The target is a polymorphic toxin type 50 domain-containing protein from Gammaproteobacteria.

Target sequence: MGDKDRLPVNIYDINQLKPGALDADGEPLKDGGGIAKYKINKGQQNKHIEGTNEYKIASEANLNKSILIVSPDSLLPKLGTGQQVGNTPVGNPGSKERINYGHNIGNYIDPRTGVSTPTTNGIVHYGKNGVHIVPARPSE

Starting minibinder: MTKKELKEARERTFDLLKDTLDDNGFGGTSDKKIRRVVRGLELYLRKNPNISRKKFMKFIKKFLGKNIKGIELDDQELREIAVFIERIVQ

All structures and outcomes described here are computed predictions, and none has been measured.

## Trial 1: D15L

D15->L replaces an aspartate on the binder's first helix that only grazes target A61 and L63. The variant ranks far better than the start and becomes the incumbent, the design on which further substitutions are made. Leucine also sits at the edge of contact, so direct packing does not explain the gain. A nonpolar side chain may suit these nonpolar neighbours better, and leucine also favors a helix.

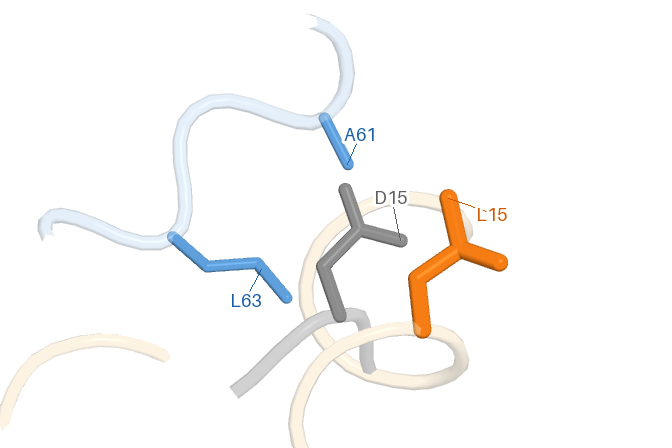
D15->L beside target A61 and L63, with the old side chain gray, the new one orange and target residues blue. Each close-up shows one of several predicted models, with close polar atoms joined by dashes; the text follows the consensus of the predictions, so the two can differ.

## Trial 2: Q76Y

Binder Q76, on helix 4, rests against target Y108 and A136 and hydrogen-bonds to the backbone of P135 and R137. With Q76->Y, the design ranks far worse. Tyrosine lies against target R137 alone, while binder V83 and F84 lose touch with target P111 and L63, respectively. This ring probably fits poorly here and unsettles the rest of the helix.

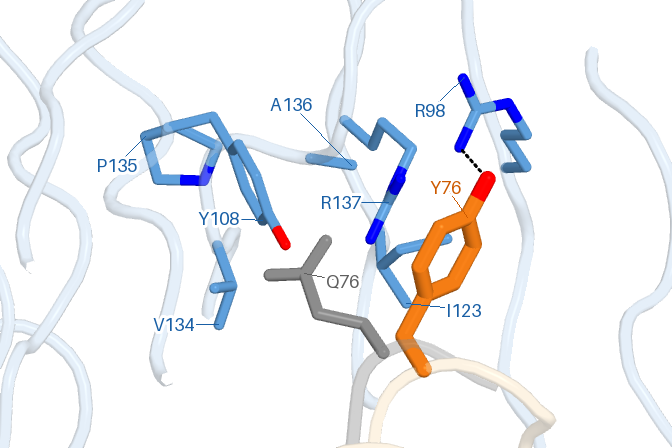
Q76->Y among target Y108, P135, A136 and R137.

## Trial 3: R79E

R79->E reverses a charge on helix 4, where the binder's arginine sits close to target R137. It ranks better and is carried forward. The glutamate forms a salt bridge with R137, so the likely gain is a repulsion turned into an attraction.

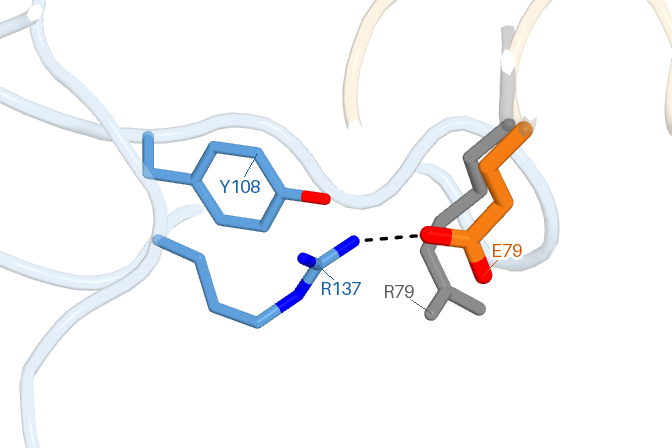
R79->E near target Y108 and R137.

## Trial 4: L16I

L16->I reshapes a helix 1 side chain that leans on target L63. The result ranks worse. Isoleucine still reaches L63, but binder L15 loses its packing with target A61, as does binder D19 with target K47. Branching next to the backbone may disturb how this helix sits.

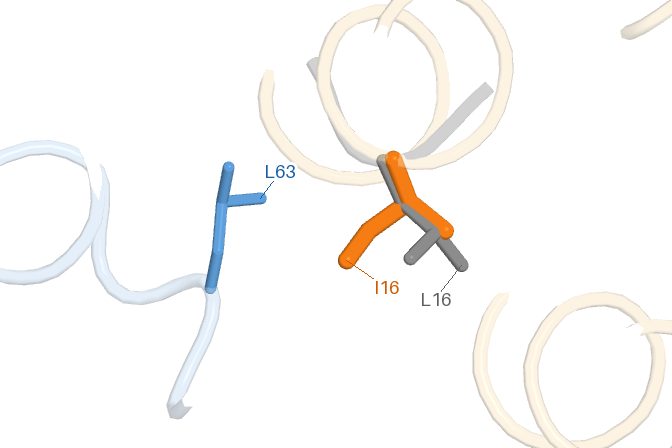
L16->I against target L63.

## Trial 5: V83A

Binder V83, on helix 4, nestles against target loop residues P111 and R112. Trimming it with V83->A ranks far worse. Alanine touches only R112, and binder R87 loses its hydrogen bonds to that loop's backbone. Valine's bulk probably helps seat the helix.

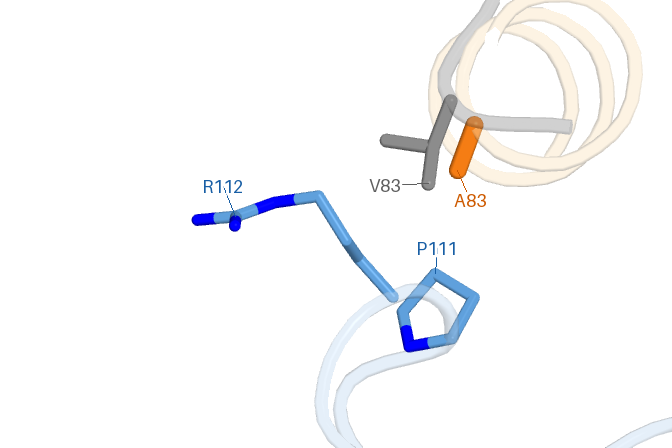
V83->A beside target P111 and R112.

## Trial 6: V83Y

V83->Y puts a large ring in place of the same valine against target P111 and R112. This also ranks far worse. Tyrosine keeps R112 but loses P111, and binder L16 parts from target L63, although some contacts form elsewhere. The site seems to need a compact side chain of about valine's size.

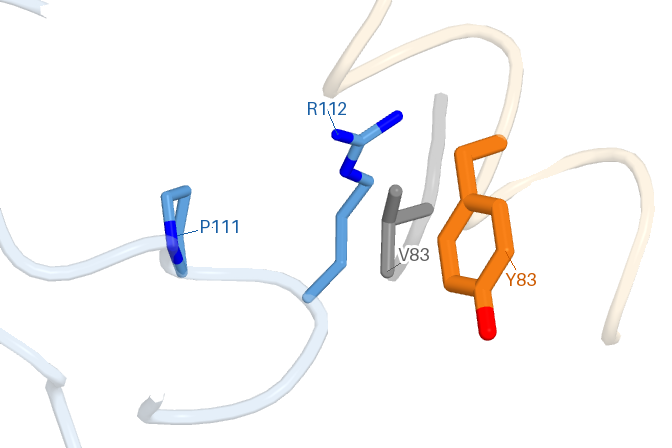
V83->Y at target P111 and R112.

## Trial 7: R12V

R12->V shortens a helix 1 residue that hardly reaches target A61, N62 and L63. The ranking is about the same, and the incumbent stays. Valine is equally marginal, suggesting that this position contributes little.

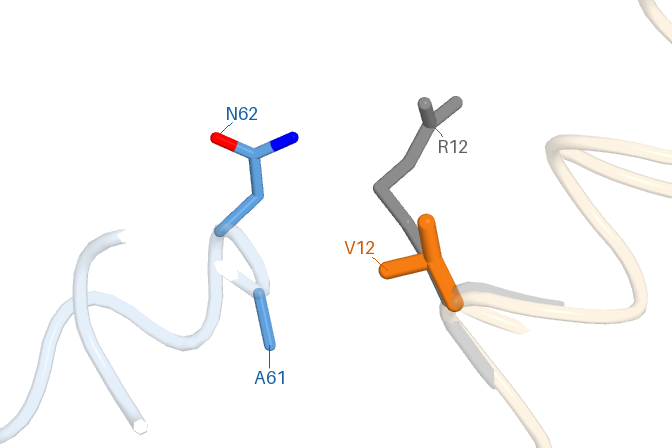
R12->V near target A61 and N62.

## Trial 8: T29K/V83A

T29->K/V83->A changes a binder loop residue with no lasting target contact, along with the valine against target P111 and R112. The pair ranks worse. Binder K29 finds no stable partner, and this time alanine touches both target residues, so the contacts leave the drop unexplained. Alanine's smaller surface remains a plausible cause.

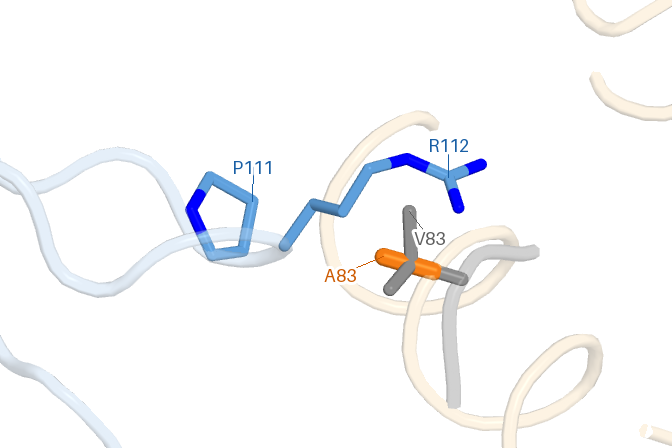
The V83->A substitution of this pair, with target P111 and R112.

## Trial 9: D19Q

Binder D19, on helix 1, forms salt bridges with target K47 and K65 and rests against K47 and L63. D19->Q ranks about level with the incumbent and is not kept. Glutamine lies along both lysines without the salt bridges. The charge may be dispensable because binder D23 pairs with the same lysines.

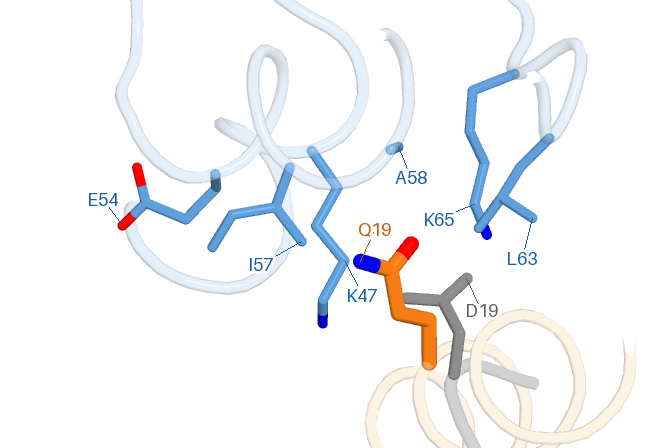
D19->Q among target K47, L63 and K65.

## Trial 10: R53E/E80K

R53->E/E80->K reverses two binder charges: R53 on helix 3 lies near target R112, and E80 on helix 4 touches target P111. Together they rank better, and both join the incumbent. E53 forms a salt bridge with target R112. K80 keeps the P111 contact, packs against target N64 and hydrogen-bonds to the backbone of L63 and N64. Relief of repulsion and the new hydrogen bonds could both help, and this trial cannot separate them.

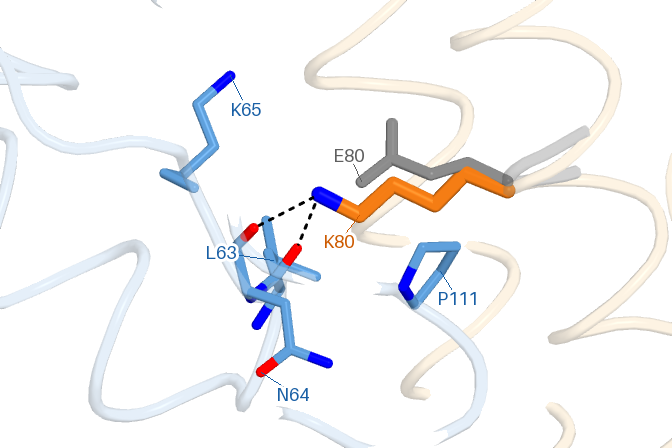
E80->K with target L63, N64, K65 and P111.

## Trial 11: D19S/L73P

D19->S/L73->P alters the aspartate paired with target K47 and K65, plus a binder loop leucine that brushes target K96. The ranking barely moves, and neither is retained. Serine hydrogen-bonds to K65, while proline stays at the fringe of K96. Again, the salt bridges from binder position 19 appear optional.

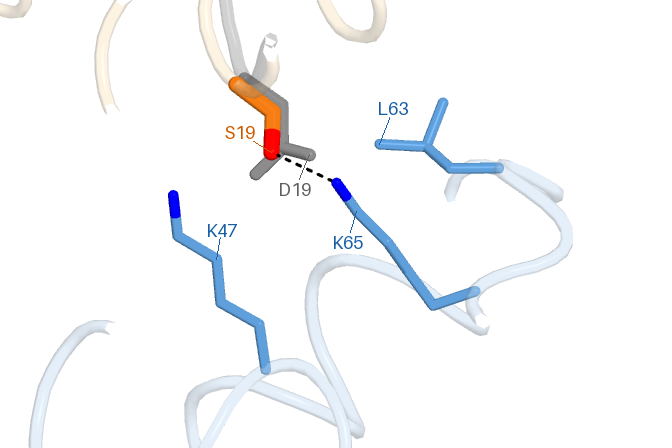
D19->S beside target K47, L63 and K65.

## Trial 12: E53P

E53->P removes the binder glutamate paired with target R112. The design ranks about the same, so E53 stays. Proline scarcely reaches R112, which implies that the salt bridge adds little. The gain in trial 10 may instead come from removing the binder's arginine, adding K80, or both.

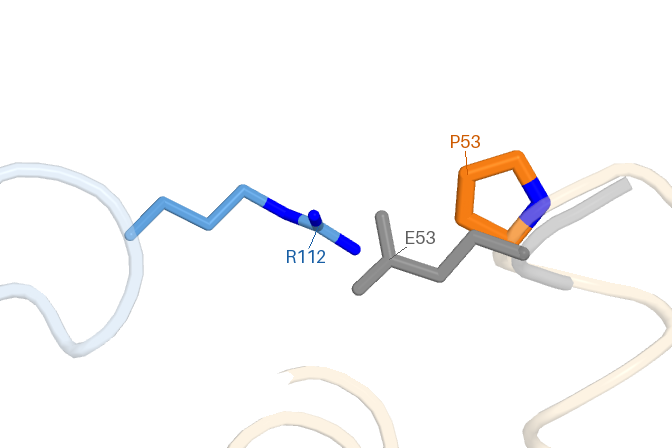
E53->P near target R112.

## Trial 13: F84W

F84->W enlarges a helix 4 aromatic that sits against target L63. It makes no clear difference to the ranking and is set aside. Tryptophan keeps the L63 contact, so either ring apparently serves.

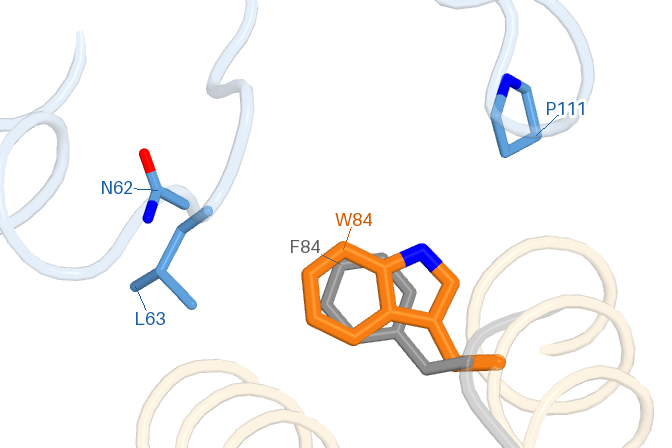
F84->W with target N62, L63 and P111.

## Trial 14: D22F/D23Q

D22->F/D23->Q removes two acids from helix 1. Binder D22 hydrogen-bonds to target Q44 and pairs with K47, while binder D23 forms salt bridges with target K47 and K65. The variant ranks worse. Phenylalanine covers target Q44 and K47, and glutamine hydrogen-bonds to target Q44, H48 and K65. These contacts probably fail to replace the lost charge pairing, though neither substitution can be blamed alone.

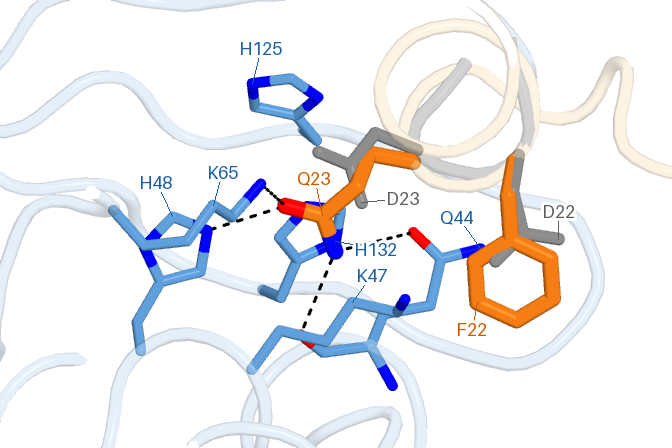
D22->F/D23->Q among target Q44, K47, H48, K65, H125 and H132.

## Trial 15: R12Y

R12->Y replaces the binder arginine on the outskirts of target A61, N62 and L63. It ranks on a par with the incumbent, which stands. Tyrosine does settle against A61 and N62, but binder K80 and F84 lose packing with target N64 and L63, respectively. The gains and losses may cancel.

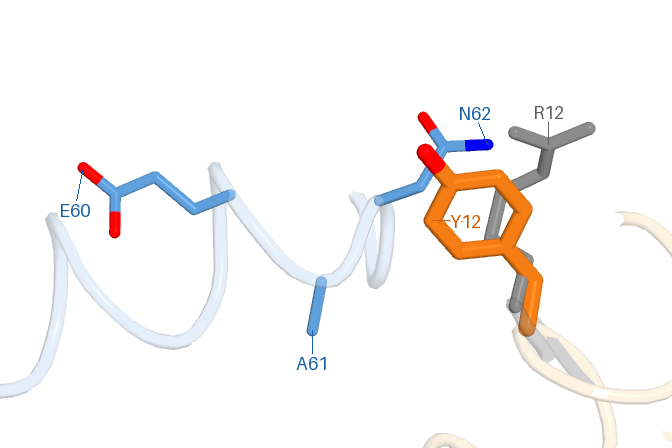
R12->Y beside target E60, A61 and N62.

## Trial 16: E53Y/Q76F

E53->Y/Q76->F replaces the glutamate paired with target R112 and the glutamine that touches target A136 and hydrogen-bonds to the R137 backbone. The ranking is essentially unchanged, and the pair is not kept. Tyrosine lies against R112, while phenylalanine meets target Y108 and P111. That packing, absent for tyrosine in trial 2, may offset the lost hydrogen bond, although the surrounding sequence also differs.

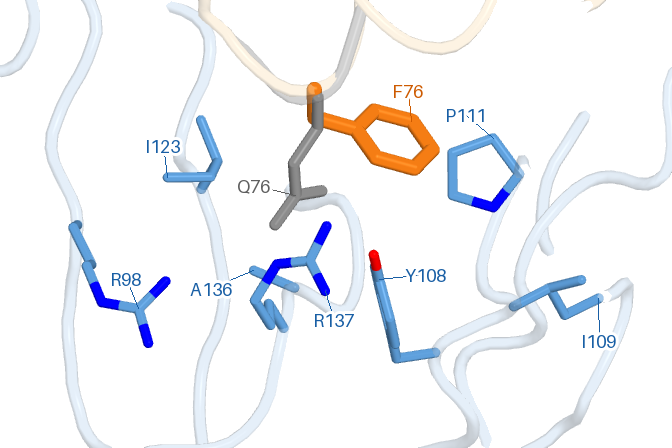
Q76->F among target Y108, P111, A136 and R137.

## Trial 17: D74L

Binder loop residue D74 forms a salt bridge with target K96. With D74->L, the design ranks worse. Leucine contacts target V85, K96 and I123, but the salt bridge disappears, as does the hydrogen bond from binder E72 to target T88. Charge pairing seems more valuable here than added nonpolar contact.

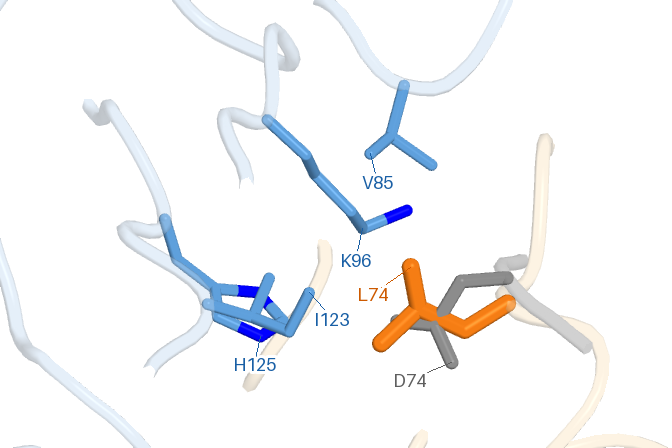
D74->L with target V85, K96, I123 and H125.

## Trial 18: V83D

V83->D puts an acid in place of the binder valine against target P111 and R112. It ranks worse than the incumbent. Aspartate gains a salt bridge with R112 but loses P111, suggesting that a snug nonpolar fit matters more here than matching the charge.

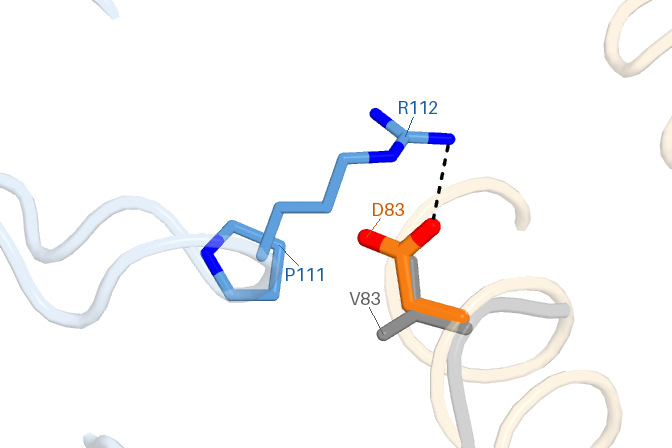
V83->D beside target P111 and R112.

## What the predictions favor

The best design overall carries D15->L/R53->E/R79->E/E80->K. It ranks far better than the start, and its interface is predicted with confidence.

Final sequence: MTKKELKEARERTFLLLKDTLDDNGFGGTSDKKIRRVVRGLELYLRKNPNISEKKFMKFIKKFLGKNIKGIELDDQELEKIAVFIERIVQ

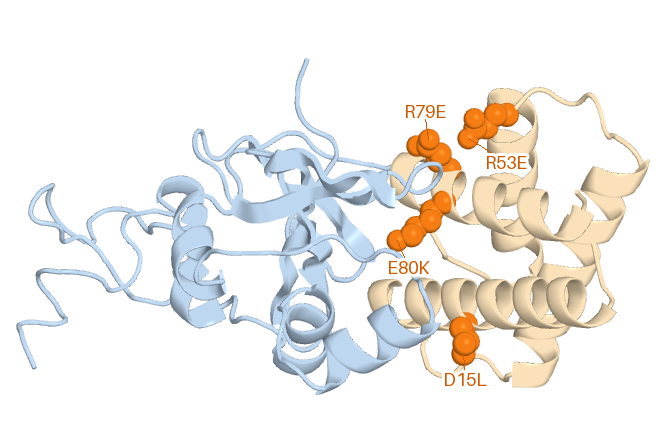
The final complex, with the target pale blue, the binder pale orange and side chains that differ from the start as orange spheres.

The predictions favor binder acids facing the target's basic residues: D22 and D23, tested only together, at the target's K47 and K65 patch, D74 at target K96, and E79 at target R137. They also favor E53 with K80, a combination that removes a like charge near target R112 and reaches the backbone of target L63 and N64.

Nonpolar positions call for particular shapes. Leucine is preferred over aspartate at binder position 15 and over isoleucine at 16, both near target L63. Valine at binder position 83 outranks smaller, larger and charged replacements against target P111 and R112. Binder position 84 accepts phenylalanine or tryptophan, and positions 12, 19 and 53 tolerate the neutral replacements tried.

Glutamine is the safer choice at binder position 76, where tyrosine ranks far worse and phenylalanine holds level in its only test, alongside Y53. The predictions argue against placing arginine opposite target R137, disturbing binder V83, or trading the binder's D22/D23 pair or D74 for neutral residues, even when those add contacts.